Side-chain recognition between a nanobody and an archaeal UPF0235 protein

The target is the archaeal UPF0235 protein HA254_00105, or possibly one domain of it: MVIDSQNAELDLEIIANSREFGIAGFNPWTNALRVKVKAKPLKGEANREILNGLAEIFGRKTEIIRGEKNRKKRILVKGISWPELKKLIQAIQKT

The starting design is a nanobody of 113 residues: QVQLVESGGGLVQPGRSLRLSCAASGYDVSYAPMAWYRQAPGKQRELVASIKRDGSTNYADSVKGRFTISRDNGKNTVYLQMNSLKPEDTAVYYCNVKAINYWGQGTQVTVSS

A model of the two together, with the target as the first chain:
Amino acid sequence: MVIDSQNAELDLEIIANSREFGIAGFNPWTNALRVKVKAKPLKGEANREILNGLAEIFGRKTEIIRGEKNRKKRILVKGISWPELKKLIQAIQKT
Amino acid sequence: QVQLVESGGGLVQPGRSLRLSCAASGYDVSYAPMAWYRQAPGKQRELVASIKRDGSTNYADSVKGRFTISRDNGKNTVYLQMNSLKPEDTAVYYCNVKAINYWGQGTQVTVSS
Repeated sequence: MVIDSQNAELDLEIIANSREFGIAGFNPWTNALRVKVKAKPLKGEANREILNGLAEIFGRKTEIIRGEKNRKKRILVKGISWPELKKLIQAIQKT
Repeated sequence: QVQLVESGGGLVQPGRSLRLSCAASGYDVSYAPMAWYRQAPGKQRELVASIKRDGSTNYADSVKGRFTISRDNGKNTVYLQMNSLKPEDTAVYYCNVKAINYWGQGTQVTVSS
């Protein structure tokens, strides 16, 4: 496995209390990813769902670096450059 | 870019064993449920085995006790150990990342005397 030494930061907008976890959209102008979570807006459960779910989608470790208690968050996605992460997000949305 | 490459297929006699490999790149197999599917000619693709992030496994009834799915995180590879092979196991076997609905190109397994 080729590991990229770069990490990428990604802005999120969280939609809590949804029927399913998933990506709800991506704004290429603001580079914010809209993410649905099933958890109620209780901070511990929603954040855990976000980090686990996005790690599964991206195949990479994720960490919240800003906005832990806020519906607008910033995460670090490890082992991928921003241009490659943006390509991955766009590819996922086209399927 | 995500790539899944299946290997290890071939022609074997009934009762023999094969081990299939799914080598991944651009994606860490430890973060997502991984699965093996198979498709015989003229049939629908069916789930054979899956392994969750926590390591728990699930198998189709037709392969329980004969097939084992496993994961080697250090090699970023998922395996399917296939024992006591039967002609009914003949199919193209595909590796799958469920979270992004991504598939390899498949490896042919043929079980025939």

Every structure and binding outcome described here is a computational prediction, with no measurement behind it. Residues are numbered sequentially along each chain, not by an antibody scheme.

The nanobody sits against the end of a target helix, N52 to F58, and the following loop, G59 to K61. In CDR1, the backbones of G26 and D28 hydrogen-bond to target R60 and G59, while Y27 and Y31 lie against the helix end and loop. Binder A32, P33 and A99 gather around target E56, and binder I100 rests on target I57 and I92. Binder R53 bonds to the backbone of target N52, and framework N76 touches target M1. Each mutant is compared with the reference, the best design up to that point.

1. The mutation is A to W at position 99, in CDR3, where alanine touches only target E56. As a variant of the reference, this mutant is predicted to be a stronger binder, and it becomes the new reference. The tryptophan lies against target F21, E56 and I57, hydrogen-bonds to E56, and forms a backbone-to-backbone bond with target Q93. Binder N101 gains a similar bond with target A91, although binder Y31 and I100 lose their contacts with target K61 and I57, respectively. The large ring probably covers nonpolar surface beyond the reach of a methyl group.

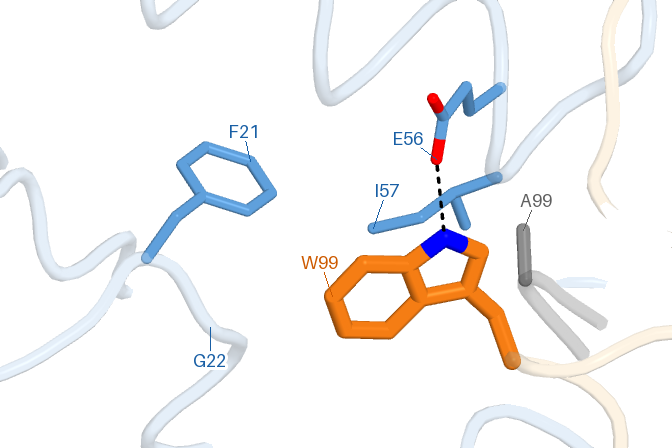
A to W at position 99 beside target F21, G22, E56 and I57, with the old side chain gray, the new one orange and target residues blue. Dashes in these pictures mark polar contacts in a single prediction; a bond that most other predictions lack is treated as absent in the text.

2. Y to E at position 31 replaces a CDR1 ring that rests on target A55, G59 and R60. The predicted result is a large regression from the reference. The mutant has no reliable placement on the target, so no new contacts can be described. Glutamate might seem suited to the nearby target R60 and K61, but its charge apparently cannot replace a broad, flat surface.

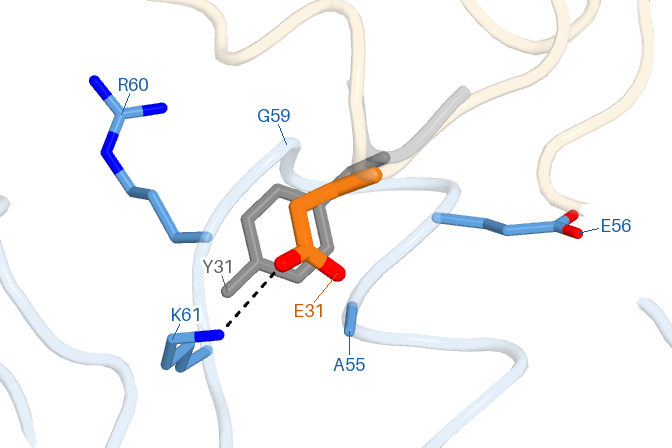
Y to E at position 31, with target A55, G59, R60 and K61.

3. P to T at position 33 changes a CDR1 residue that leans on target E56. The model indicates improved binding, and T33 joins W99 in the reference. Threonine hydrogen-bonds to target E56. Proline has no donor to offer, so giving this acidic residue a polar partner is the likely benefit.

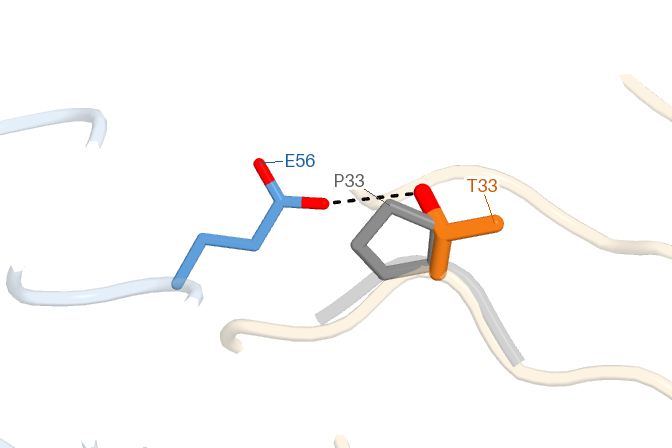
P to T at position 33, with target E56.

4. Y to W at position 31 enlarges the ring lying on target A55, G59 and R60. In the prediction, this mutant seems to bind less strongly than the reference, and tyrosine stays. Tryptophan keeps those contacts and reaches target K61, while binder Y27 gains a bond to the backbone of target I57. The added contacts do not explain the decline; the wider ring may simply fit less comfortably.

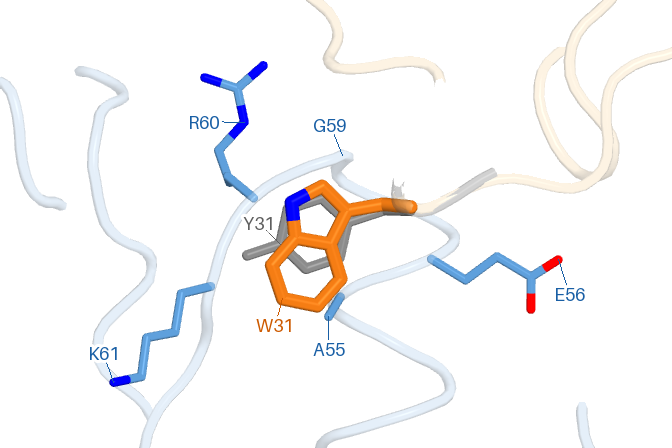
Y to W at position 31, with target A55, G59, R60 and K61.

5. A to G at position 32 removes a CDR1 methyl group from a residue that only grazes target E56. As a result, predicted affinity is gained, and G32 is carried forward. Glycine is equally marginal to the interface, but binder Y31 now reaches target K61 and binder Y27 leaves target I57. The effect is probably indirect, with glycine allowing the loop to settle differently.

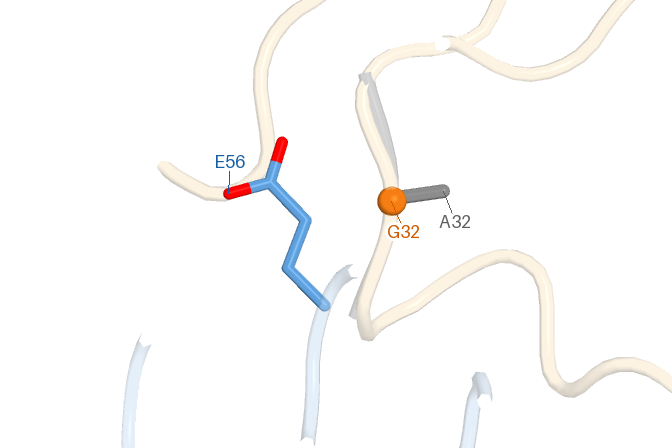
A to G at position 32, with target E56.

6. G to I at position 26 adds a branched side chain to a CDR1 residue whose backbone bonds to target R60. Judging by the model, this probably makes no difference to binding, and glycine is retained. The bond survives and isoleucine touches target I80, while binder V2 and D28 meet target L88 and M1, respectively. These extra contacts appear to bring no net benefit.

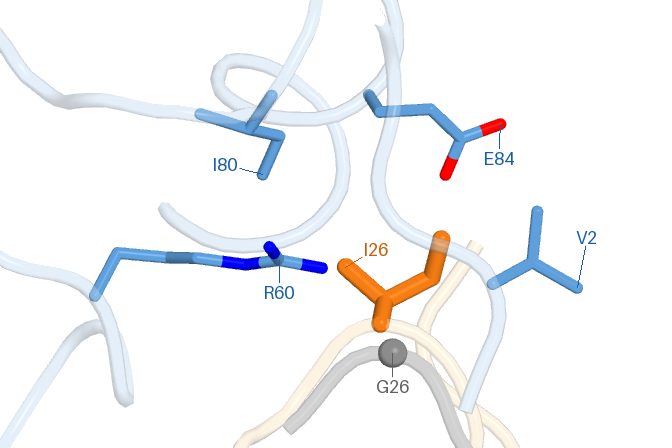
G to I at position 26, with target V2, R60, I80 and E84.

7. W to Y at position 99 alters the ring that, in the current reference, covers target F21, G22, E56 and I57 while its backbone bonds to target Q93. This variant is predicted to be a weaker binder, so tryptophan remains. Tyrosine keeps E56, I57 and the backbone bond, and binder N101 comes to touch Q93, but F21 and G22 are lost. A single ring seems too small to span the site.

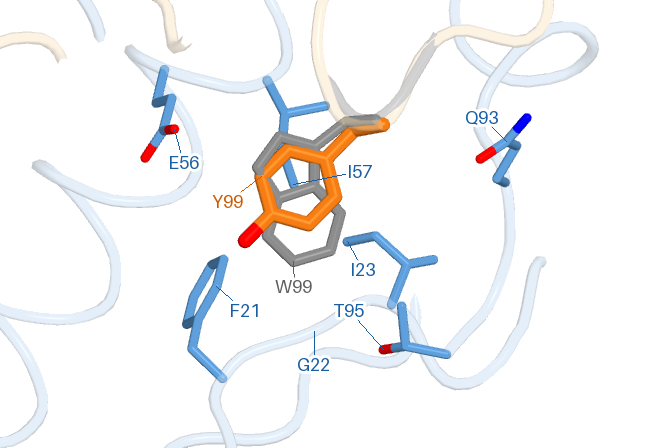
W to Y at position 99, with target F21, G22, E56, I57 and Q93.

8. R to F at position 53 replaces a CDR2 arginine that now only brushes target N52 and A55. The computed outcome is a regression from the reference. Phenylalanine makes no lasting contact with the target. Such light contacts explain little, though arginine's positive charge may suit the neighborhood of target E56.

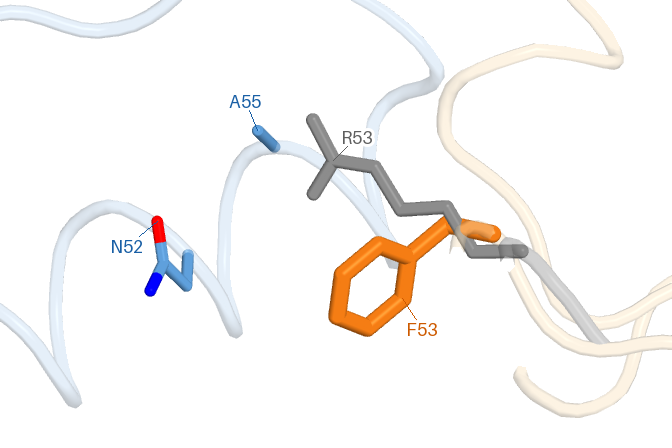
R to F at position 53, with target N52 and A55.

9. W to F at position 99 puts a smaller, wholly nonpolar ring in place of the one spanning target F21, G22, E56 and I57. The model reports impaired binding, and the reference stands. Phenylalanine touches only E56, and the backbone bonds from binder positions 99 and 101 to target Q93 and A91 both disappear. Together with the tyrosine mutant, this suggests that tryptophan's size helps seat CDR3.

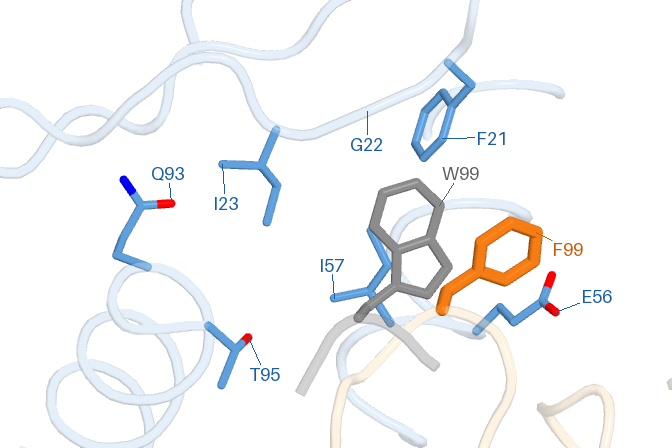
W to F at position 99, with target F21, G22, E56, I57 and Q93.

10. Y to F at position 27 removes the hydroxyl from a CDR1 tyrosine that bonds to the backbone of target E56 and lies against target F58 and G59. The modelled mutant appears to bind far less strongly than the reference and is set aside. The ring still meets F58 and G59, but the hydrogen bond is gone. Because only the hydroxyl differs, that bond is very likely important. Carbonyls at the end of a helix lack their usual partners and readily accept an outside donor.

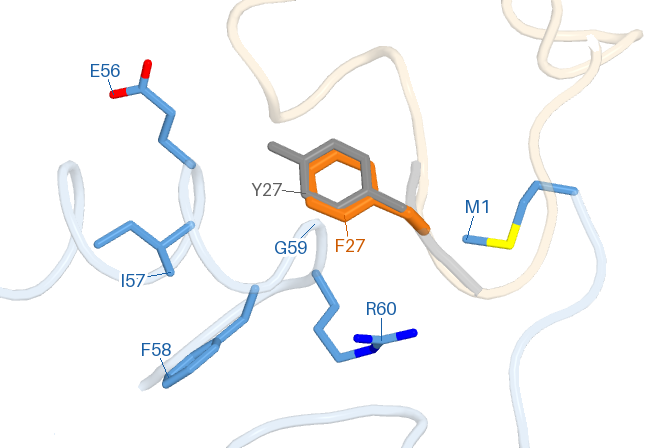
Y to F at position 27, with target E56, F58 and G59.

11. Y to W at position 27 offers a different ring and donor in place of the tyrosine bonded to the target E56 backbone. Much of the predicted affinity is lost as a result, and Y27 is kept. Tryptophan still lies against target F58 and G59, but bonds to the backbone of target I57 instead. The exact placement of the donor evidently matters.

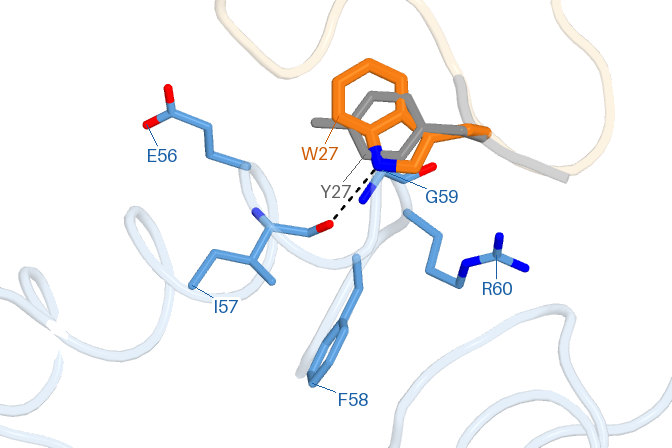
Y to W at position 27, with target E56, I57, F58 and G59.

12. Y to K at position 31 puts a flexible, positive chain where the ring now covers target A55, G59, R60 and K61. By the prediction, this probably impairs binding severely, and it is not adopted. Lysine touches only G59. It lacks a flat face, and target R60 and K61 may also repel it.

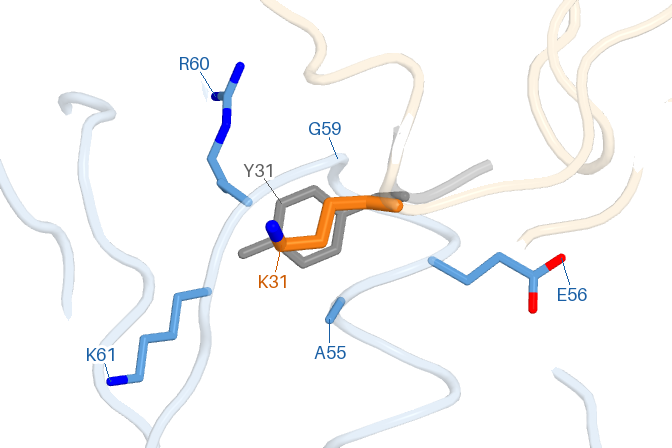
Y to K at position 31, with target A55, G59, R60 and K61.

13. Y to S at position 27 keeps a hydroxyl but removes the ring that meets target F58 and G59 and carries the donor to target E56. This variant is predicted to be a far weaker binder than the reference. Its position on the target cannot be modelled with confidence. Serine is presumably too short to supply either the packing or the bond.

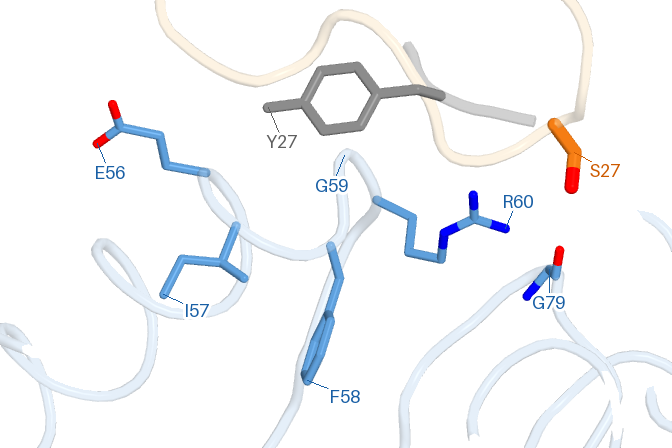
Y to S at position 27, overlaid on the earlier design's pose, with target E56, F58 and G59.

14. R to G at position 53 deletes the side chain that skims target N52 and A55. The prediction is a regression, and arginine stays. Glycine has no persistent contact with the target. Since both a bulky replacement and a minimal one fare worse, arginine's charge or polar reach may contribute, though the contacts do not establish this.

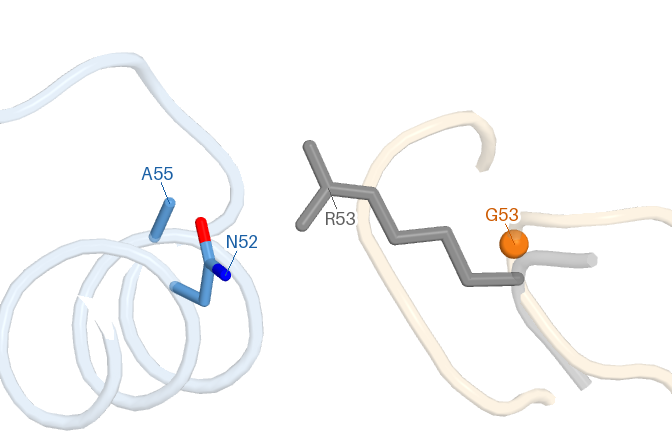
R to G at position 53, with target N52 and A55.

15. Y to W at position 31 is now tested with G32 present and the tyrosine covering target A55, G59, R60 and K61. The model gives impaired binding, leaving the reference unchanged. Tryptophan touches the same residues, and binder V2 gains contact with target L88. As before, the contacts do not account for the loss, which points to a subtler matter of shape.

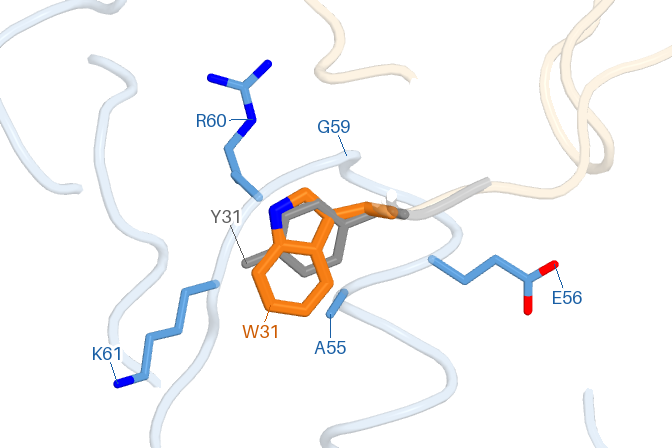
Y to W at position 31 in the G32 background, with target A55, G59, R60 and K61.

16. Y to A at position 31 trims the ring on target A55 and G59 to K61 down to a methyl group. It seems from the model that this mutant binds far less strongly than the reference. Only the contact with G59 remains. With no charge introduced, the lost ring surface is the likely cause.

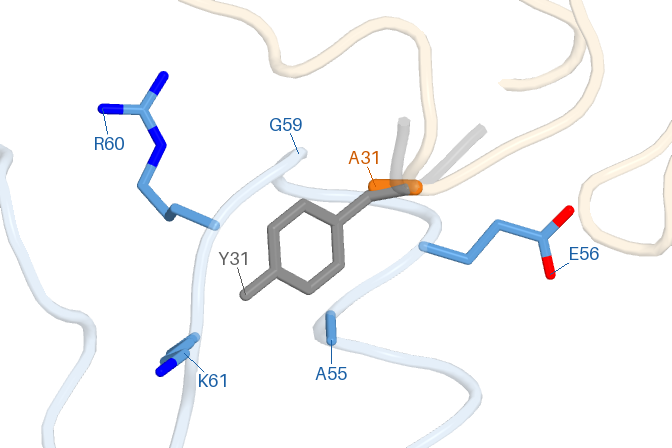
Y to A at position 31, with target A55, G59, R60 and K61.

17. Y to H at position 31 sets a smaller, more polar ring against the same stretch of target, A55 and G59 to K61. The result is a large loss of predicted affinity, and tyrosine is retained. Histidine keeps A55, G59 and R60 but misses K61. Aromatic character alone appears insufficient without enough nonpolar area.

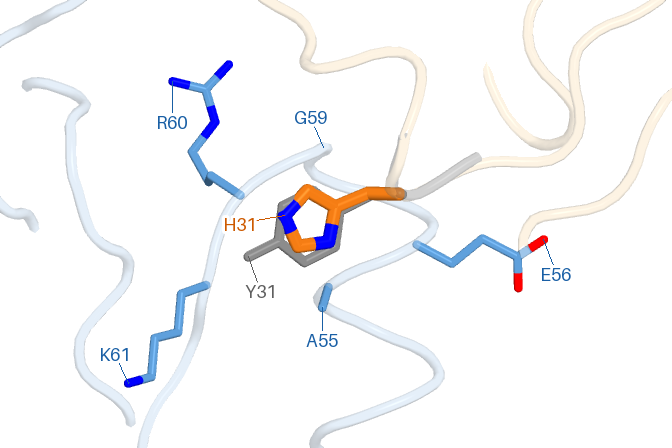
Y to H at position 31, with target A55, G59, R60 and K61.

18. Y to R at position 31 exchanges the ring on target A55, G59, R60 and K61 for a long chain with a flat, charged tip. The computation suggests that this greatly impairs binding, so the reference holds. Arginine reaches G59, R60 and K61 but leaves A55, and brings positive charge to an already basic loop. Since glutamate also fares badly, this site seems to prefer a large neutral ring to either charge.

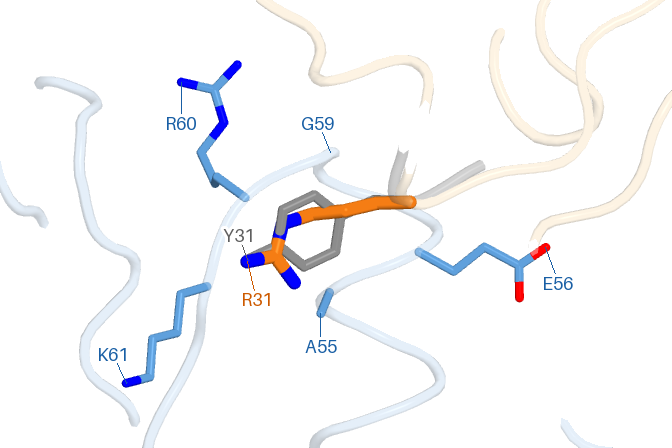
Y to R at position 31, with target A55, G59, R60 and K61.

19. D to L at position 28 changes a CDR1 residue whose backbone bonds to that of target G59. This variant is predicted to be a weaker binder than the reference, and aspartate stays. The backbone bond persists, so the contacts offer no explanation. Aspartate may help shape the loop or complement the basic target residues nearby.

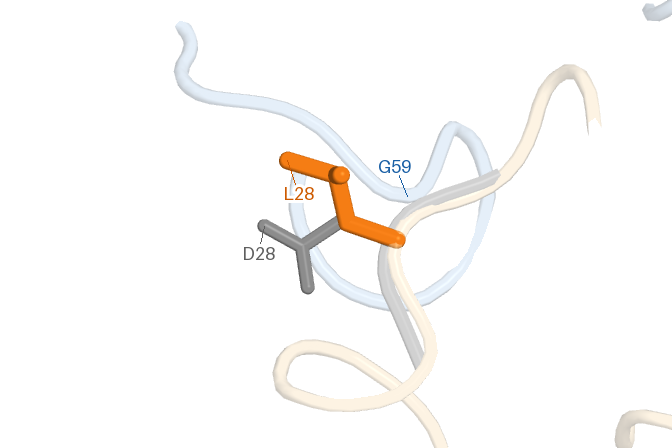
D to L at position 28, with target G59.

The best design overall combines A to W at position 99, P to T at position 33 and A to G at position 32. It is predicted to bind far better than the starting design, with a confidently modelled interface.

Its sequence is: QVQLVESGGGLVQPGRSLRLSCAASGYDVSYGTMAWYRQAPGKQRELVASIKRDGSTNYADSVKGRFTISRDNGKNTVYLQMNSLKPEDTAVYYCNVKWINYWGQGTQVTVSS

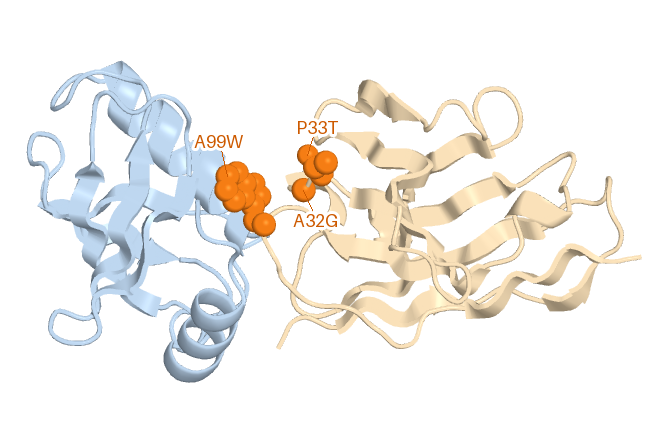
The whole final complex, with the target pale blue, the binder pale orange and the side chains that differ from the start as orange spheres.

The predictions favor a binder that grips the target's helix end with well-fitted aromatic side chains. Position 27 needs tyrosine, with its ring against target F58 and G59 and its hydroxyl on the E56 backbone. Position 31 also prefers tyrosine, spread across target A55, G59, R60 and K61. Position 99 is best served by tryptophan, which spans target F21, G22, E56 and I57. Threonine at position 33 gives E56 a hydrogen-bond partner, and glycine suits position 32. Around these, binder positions 1, 26, 28, 99 and 101 bond through their backbones to target E84, R60, G59, Q93 and A91, respectively, and binder I100 rests on target L88.

The predictions argue against losing or moving the donor at position 27, placing small or charged residues or other rings at 31, and shrinking the ring at 99. They also favor keeping binder D28 and R53, for less certain reasons. Added contacts, as with isoleucine at 26 or tryptophan at 31, do not by themselves improve predicted binding.